# Substitutions in a minibinder against a Bet v I/Major latex protein

The target is a Bet v I/Major latex protein domain-containing protein from Fabaceae.

Target sequence: MVLKGKVITELEIRSPAAKFFNAYARQLHNLPNIVDNVHEGQLHEGDWHGIGSVKSWTFTTEGKVTTYKESIEAIDDEKKSVSFNIFDGDVGEDYKNFKLHLHLIDKEEGGAITVWTIEYEKLNEDTKPPYRFLDIINLATKDIDAHALKA

Starting binder: DDNYEDYNTKIRFEIDNEDNAIPLYKAEDGDEDEDDDGLEVALLYIKSLKKKGKKFKVAVEDGYYVIYVKD

A model of the two together, with the target as the first chain:
């Protein structure tokens, strides 16, 4: 029985890596304003962008309103990477462990590639892999890229 | 094709049972191996793409089930 898994999604964007990273990882508080499917974000502990900060999100993915909490595990401006532990809410009912990683790679021809990794451990065998979260990741990436290009 | 700019999204699902991996273009509903979560999630995602009318290509690459999506 397989309880642990990993999903990697790579999306090409028009923004340079630094612009996308700054528009996302360094402005998390702004996501409800720039991503149509993110309805609300609330800071519960620490700073929005500090390691160990805790916030909650409400968003729609695959047509389902979803809520969870997250904390920043690591953030690195030089590497253009950020890692989150995700817990409680809808993920806490299904997953013992759920991590989301982003890193960006500039393309020589311009723009960048976003590399999103979901690492997860299911609570039981009947839990589906978290494929539905790819929808919000794809939608958010497009909206954040569009926003970053205007900035 | 490695440089397909028309396919701007690449999703990879780690193959959990490489000894019994099924080429994704041959996989059908019910082919899921209980020891291969990557196959299950890839097939679920393919169903979602088909429902949305998205164009996609499938492959097995470097220990991953891979789906290239055209937006």
């Amino acid at each position: 029985m397989v309880l642990k898994g990993k999903v990697i999604t790579e999306l090409e964007i028009r923004s340079p890596a630094a612009k996308f990273f700054n528009a996302y990882a360094r402005q998390l508080h702004n996501l409800p304003n720039i991503v149509d499917n993110v309805h609300e974000g609330q800071l519960h502990e620490g700073d929005w962008h500090g390691i160990g900060s805790v916030k909650s999100w409400t968003f729609t993915t695959e047509g389902k309103v979803t809520t969870y909490k997250e904390s920043i595990e690591a953030i690195d401006d030089e590497k253009k990477s950020v890692s989150f532990n995700i817990f409680d809410g809808d993920v806490g009912e299904d997953y013992k462990n759920f991590k989301l990683h982003l890193h960006l790679i500039d393309k020589e021809e311009g723009g960048a590639i976003t590399v999103w990794t979901i690492e997860y451990e299911k609570l039981n065998e009947d839990t589906k892999p978290p494929y539905r979260f790819l929808d919000i990741i794809n939608l958010a990436t497009k909206d954040i890229d569009a926003h970053a290009l205007k900035a | 094709d490695d440089n397909y700019e028309d396919y701007n999204t690449k999703i990879r699902f780690e193959i959990d049972n490489e000894d019994n991996a099924i080429p994704l273009y041959k996989a059908e509903d019910g082919d899921e191996d209980e020891d291969d979560d990557g196959l299950e999630v890839a097939l679920l995602y393919i169903k979602s793409l088909k429902k949305k009318g998205k164009k996609f290509k499938v492959a097995v690459e470097d220990g991953y089930y891979v789906i290239y999506v055209k937006d």

Every structure here is computed, and every gain, loss or lack of change is a prediction rather than a measurement.

## The first strand and the helix

Problem: What happens when the starting binder, our initial baseline, takes N8K in its first strand and L44S in its helix?

Solution: Predicted affinity falls sharply, so the baseline stays. Binder N8 pairs backbone to backbone with target E12, and L44 rests against target Y131. Serine offers that ring little nonpolar surface, but the mutant has no reliable placement and either substitution could be responsible.

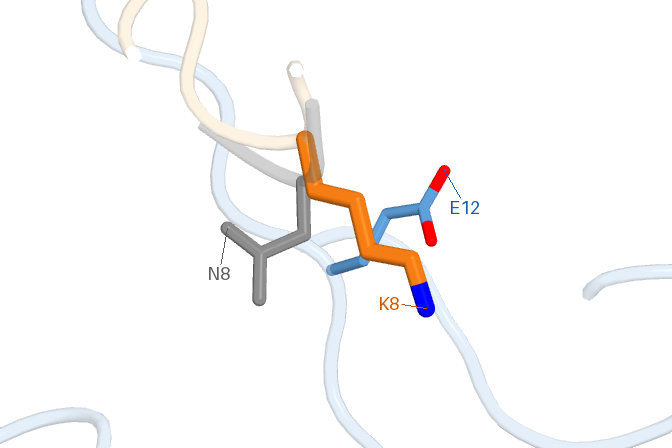
N8K near target E12, with the old side chain gray, the new one orange and target residues blue. Only one of the repeated predictions is pictured each time, with dashes for its possible hydrogen bonds; the text follows the consensus of the predictions, so the two can differ.

Problem: How does the first strand respond to I11T?

Solution: The mutant is predicted to bind more tightly and becomes the baseline. Binder I11 only packs against target T9. Threonine keeps that contact, adds a hydrogen bond to T9 and touches target L134. Its strand-friendly branched shape and hydroxyl probably suit this polar neighbor, even though binder Y45 loses a hydrogen bond to target N138.

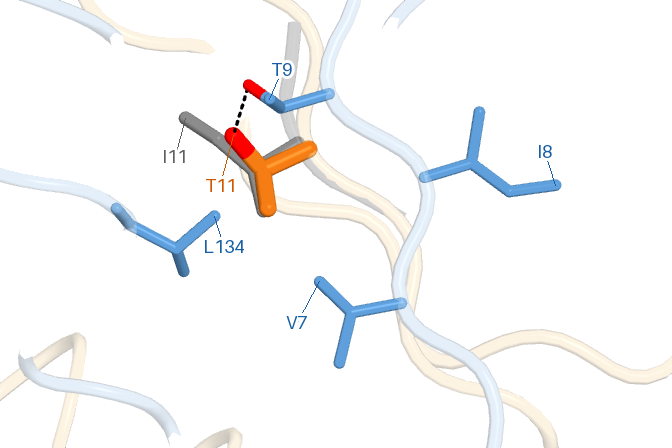
I11T with target V7, I8, T9 and L134.

Problem: What follows from V41I in the helix and Y64E in the third strand?

Solution: Computed binding goes down steeply, and neither is kept. Binder V41 sits against target P129 and Y131, while Y64 covers target I8. Isoleucine may crowd the first site, or glutamate may be a poor partner for nonpolar I8. Without a dependable model of the complex, both remain guesses.

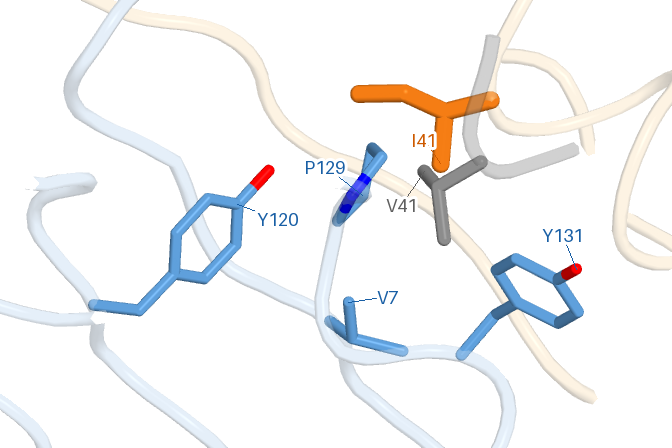
V41I with target V7, Y120, P129 and Y131.

Problem: How does the helix fare with D37E and L43V?

Solution: This pair is predicted to improve binding, and both are carried forward. Binder D37 hydrogen-bonds to target Y120 and forms a salt bridge with K122. The longer glutamate keeps the bridge, gives up the hydrogen bond and packs against target P129. Neither residue at 43 touches the target steadily. Binder L44 also gains contact with target K128, and F13 with target Y131. Extra reach at 37 may help, but the credit belongs to the pair.

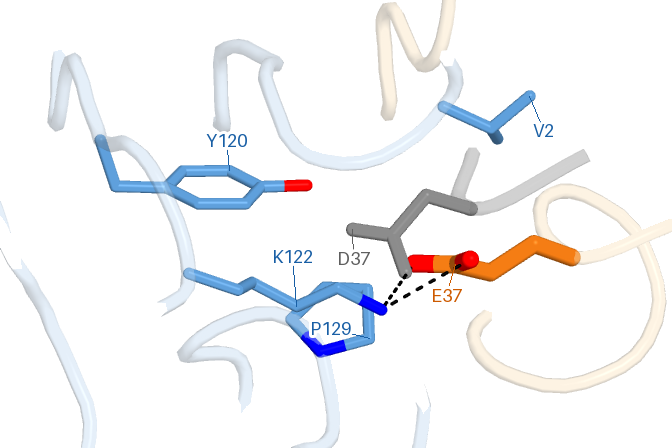
D37E with target V2, Y120, K122 and P129.

Problem: Does the shape of the helix side chain matter in L44I?

Solution: Predicted affinity drops greatly, and leucine stays. Binder L44 spans target K128 and Y131, whereas isoleucine contacts only Y131. The two isomers are similarly hydrophobic, so shape is the likely cause: isoleucine branches closer to the backbone and suits a helix less well.

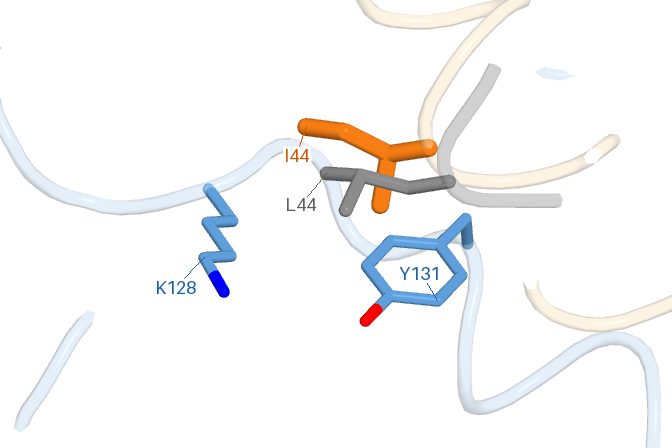
L44I with target K128 and Y131.

## Along the strand pairing

Problem: What do the loop substitutions Y7Q and N20R do?

Solution: The mutant is predicted to bind much more weakly and is set aside. Binder Y7 only grazes target E12, and N20 has no lasting target contact. The mutant cannot be placed with confidence, and such sparse contacts do not explain why.

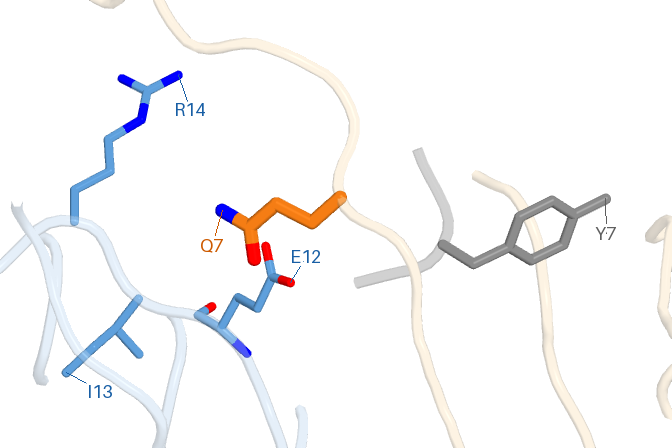
Y7Q, laid onto the earlier design's pose, with target E12, I13 and R14.

Problem: What if the first strand carries K10Y and R12Q?

Solution: These are predicted to impair binding severely, leaving the baseline unchanged. Binder K10 and R12 make backbone hydrogen bonds to target E10 and I8, respectively. R12 also packs against I8 and forms a salt bridge with E10. Removing two positive charges near that acidic residue is a plausible cause, although no trustworthy arrangement emerges to test the idea.

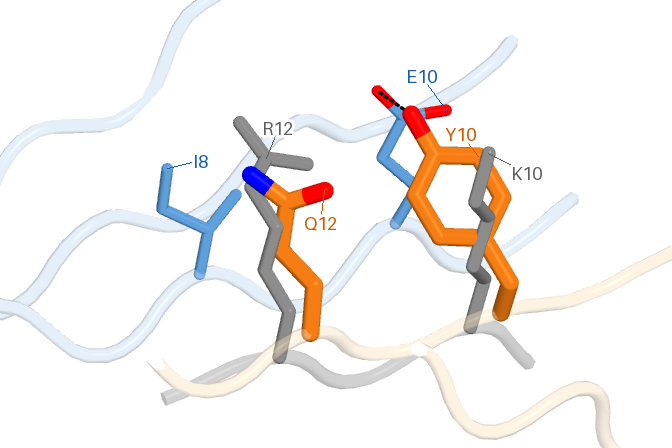
R12Q and K10Y with target I8 and E10.

Problem: With E37 and V43 now present, what does the reversal T11I do?

Solution: Computed binding goes down a long way, so threonine remains. Binder T11 contacts target T9 and L134, and isoleucine cannot supply its side-chain hydrogen bond to T9. The mutant's position on the target is uncertain, but threonine is now favored in two backgrounds, suggesting that its hydroxyl matters.

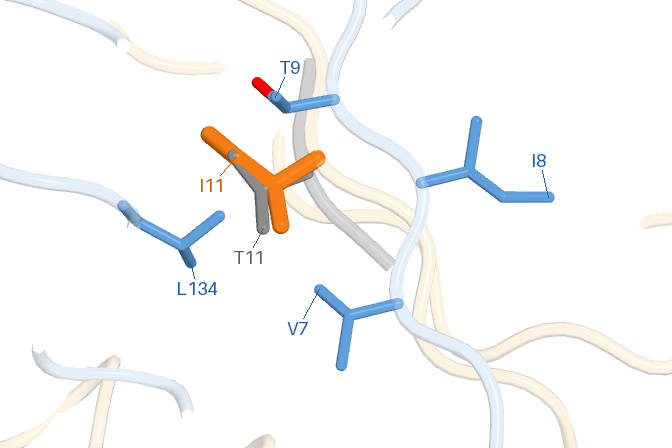
T11I with target V7, I8, T9 and L134.

## The helix face toward K128 and Y131

Problem: How do the helix substitutions L44E and K52N compare with the baseline?

Solution: The mutant is predicted to bind far worse and is dropped. Binder E44 still touches target Y131 but loses K128, despite their opposite charges. N52 loses the salt bridges that lysine makes with target E62 and D135. New contacts from binder E37 to target Y120 and K122 evidently do not compensate, and the cost cannot be divided between the substitutions.

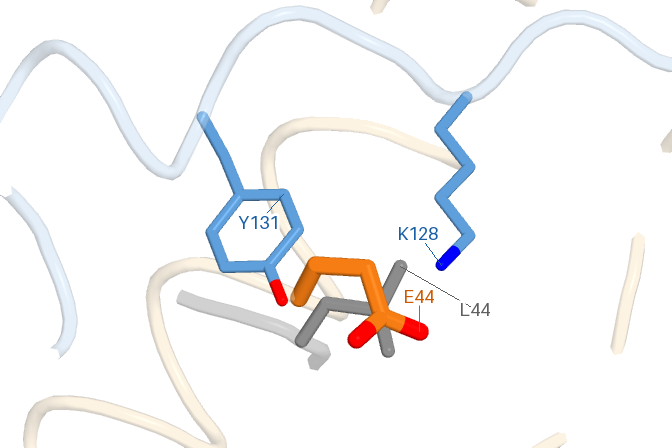
L44E with target K128 and Y131.

Problem: What results from D6E in a loop together with L44Q in the helix?

Solution: Predicted affinity again falls heavily, and the baseline holds. Neither acid at binder position 6 contacts the target steadily. Q44 keeps target Y131 but loses K128, and binder T11 slips from target L134. Position 44 is the likelier cause, as glutamine is a polar stand-in for leucine, though D6E may contribute.

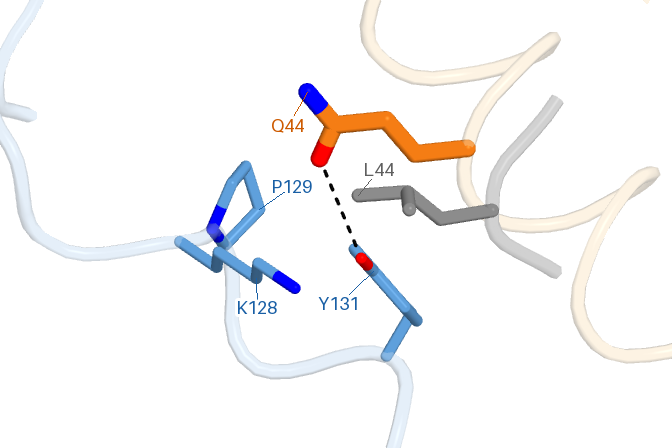
L44Q with target K128, P129 and Y131.

Problem: What happens when L44I is combined with E40Q, one helical turn away?

Solution: The mutant is predicted to bind more weakly and is not adopted. Binder Q40 loses glutamate's salt bridge to target K128 and merely brushes Y131, while I44 again misses K128. Yet the decline is smaller than with L44I alone, so that bridge appears dispensable in this background. New packing against target K6, E10 and E12 may soften the loss.

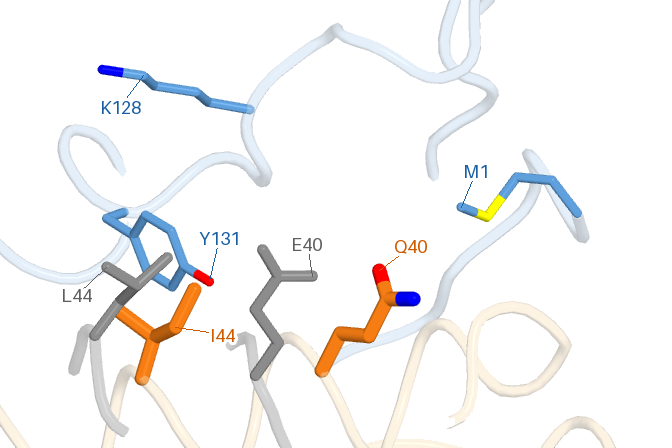
L44I and E40Q with target M1, K128 and Y131.

## The loops and the patch around P129

Problem: What is the effect of I15V, in the loop after the first strand?

Solution: It is predicted to impair binding, so isoleucine is retained. Both binder side chains pack against target V2, so the contacts do not explain the difference. Valine, one carbon smaller, may fill the space less completely.

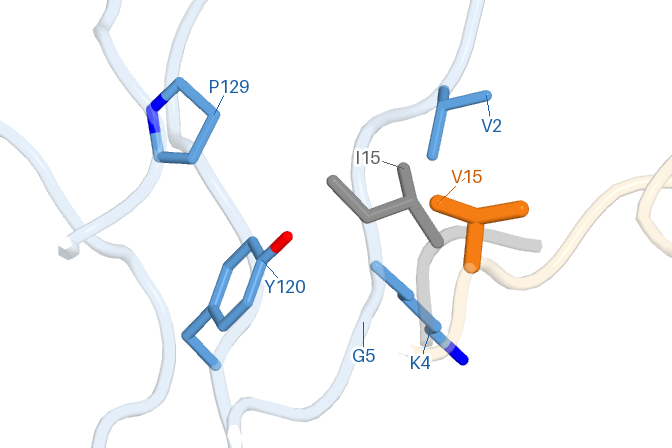
I15V with target V2, K4, G5, Y120 and P129.

Problem: How do F13Y in the first strand and E37D in the helix fare together?

Solution: Computed binding goes down sharply, and both are discarded. Binder F13 lies against target V7, Y131 and L134, a largely nonpolar site where tyrosine's hydroxyl might lack a partner. Aspartate shortens the side chain with which binder E37 reaches target K122 and P129. The modelled complex is unreliable, so neither explanation is established.

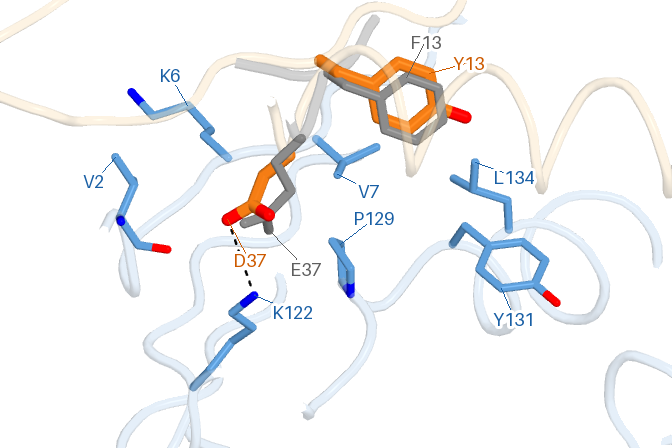
F13Y and E37D with target V2, K6, V7, K122, P129, Y131 and L134.

Problem: What comes of D6G in a loop and V41A in the helix?

Solution: Predicted affinity rises, making this mutant the baseline. Binder position 6 has no steady target contact before or after. A41 keeps target P129 but gives up Y131. Binder E37 regains a hydrogen bond to target Y120, and D16 touches target V2, while some strand packing is lost or shifted. Small, helix-friendly alanine may let the helix settle differently, although D6G could also help.

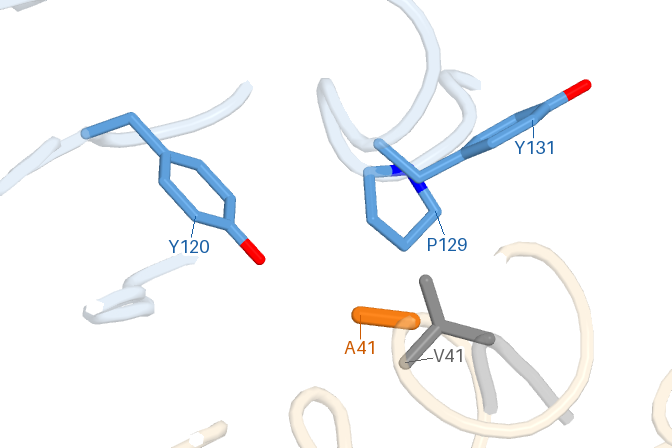
V41A with target Y120, P129 and Y131.

Problem: What about Y25E in a loop and V60I in the second strand?

Solution: Predicted affinity is about the same, and the baseline is kept. Neither binder position has a persistent target contact in either design, which probably explains the tolerance.

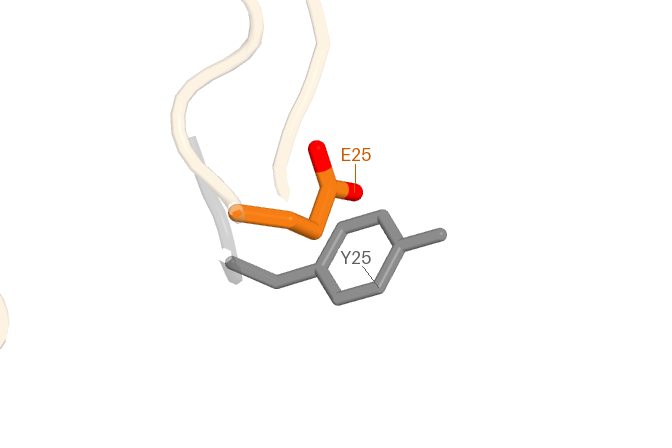
Y25E, with no target residue near enough to draw.

Problem: How does a loop respond to I22P?

Solution: Computed binding is essentially unchanged, and the substitution is not taken up. Neither side chain at binder position 22 engages the target steadily, and the loop apparently accommodates proline's restricted backbone.

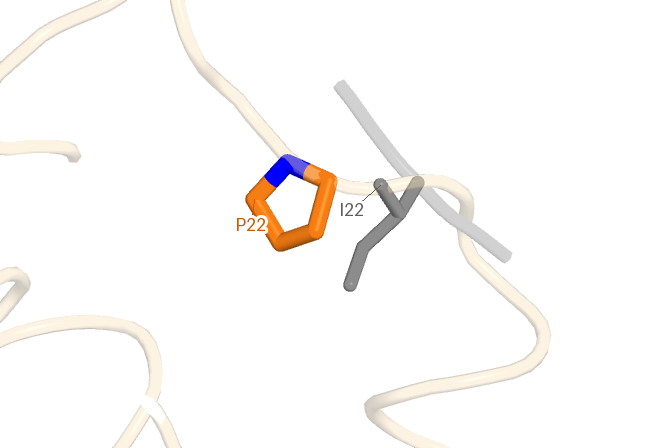
I22P, with no target residue close enough to show.

## What the target asks of a binder

The best design carries D6G, I11T, D37E, V41A and L43V. It is predicted to bind far better than the start, with a confidently modelled interface.

Final binder: DDNYEGYNTKTRFEIDNEDNAIPLYKAEDGDEDEDDEGLEAAVLYIKSLKKKGKKFKVAVEDGYYVIYVKD

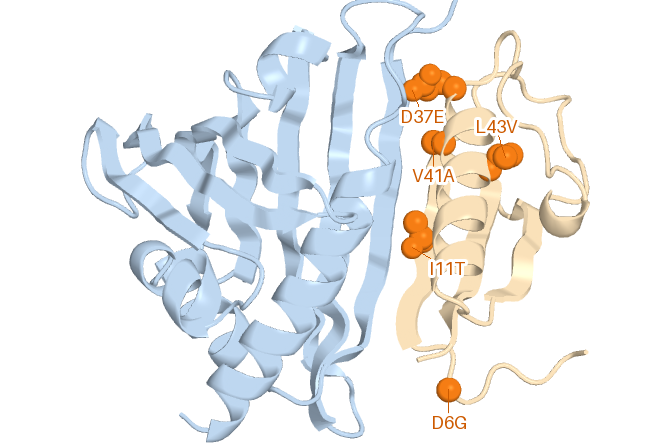
The final complex, with the target pale blue, the binder pale orange and side chains that differ from the start as orange spheres.

The predictions favor a binder strand whose positions 8, 10, 12 and 14 pair with the backbone of target E12, E10, I8 and K6. Along it, they support threonine at 11 to hydrogen-bond with target T9 and, less directly, arginine at 12 for target E10 and phenylalanine at 13 for target V7 and L134. Just beyond, isoleucine is preferred to valine at 15.

On the helix, the predictions favor leucine at 44, against target K128, P129 and Y131. The best design also has a long acidic side chain at 37 for target Y120 and K122, a small one at 41 beside target P129, and a positive one at 52 for target E62 and D135, though none of these is tested alone.

The clearest things to avoid are isoleucine at 11 or 44 and valine at 15. Evidence from paired substitutions also argues against polar residues at 44, more bulk at 41, an acid at 64, and removing the positive charges at 10, 12 and 52. Binder positions 22, 25 and 60 appear to tolerate the changes tried.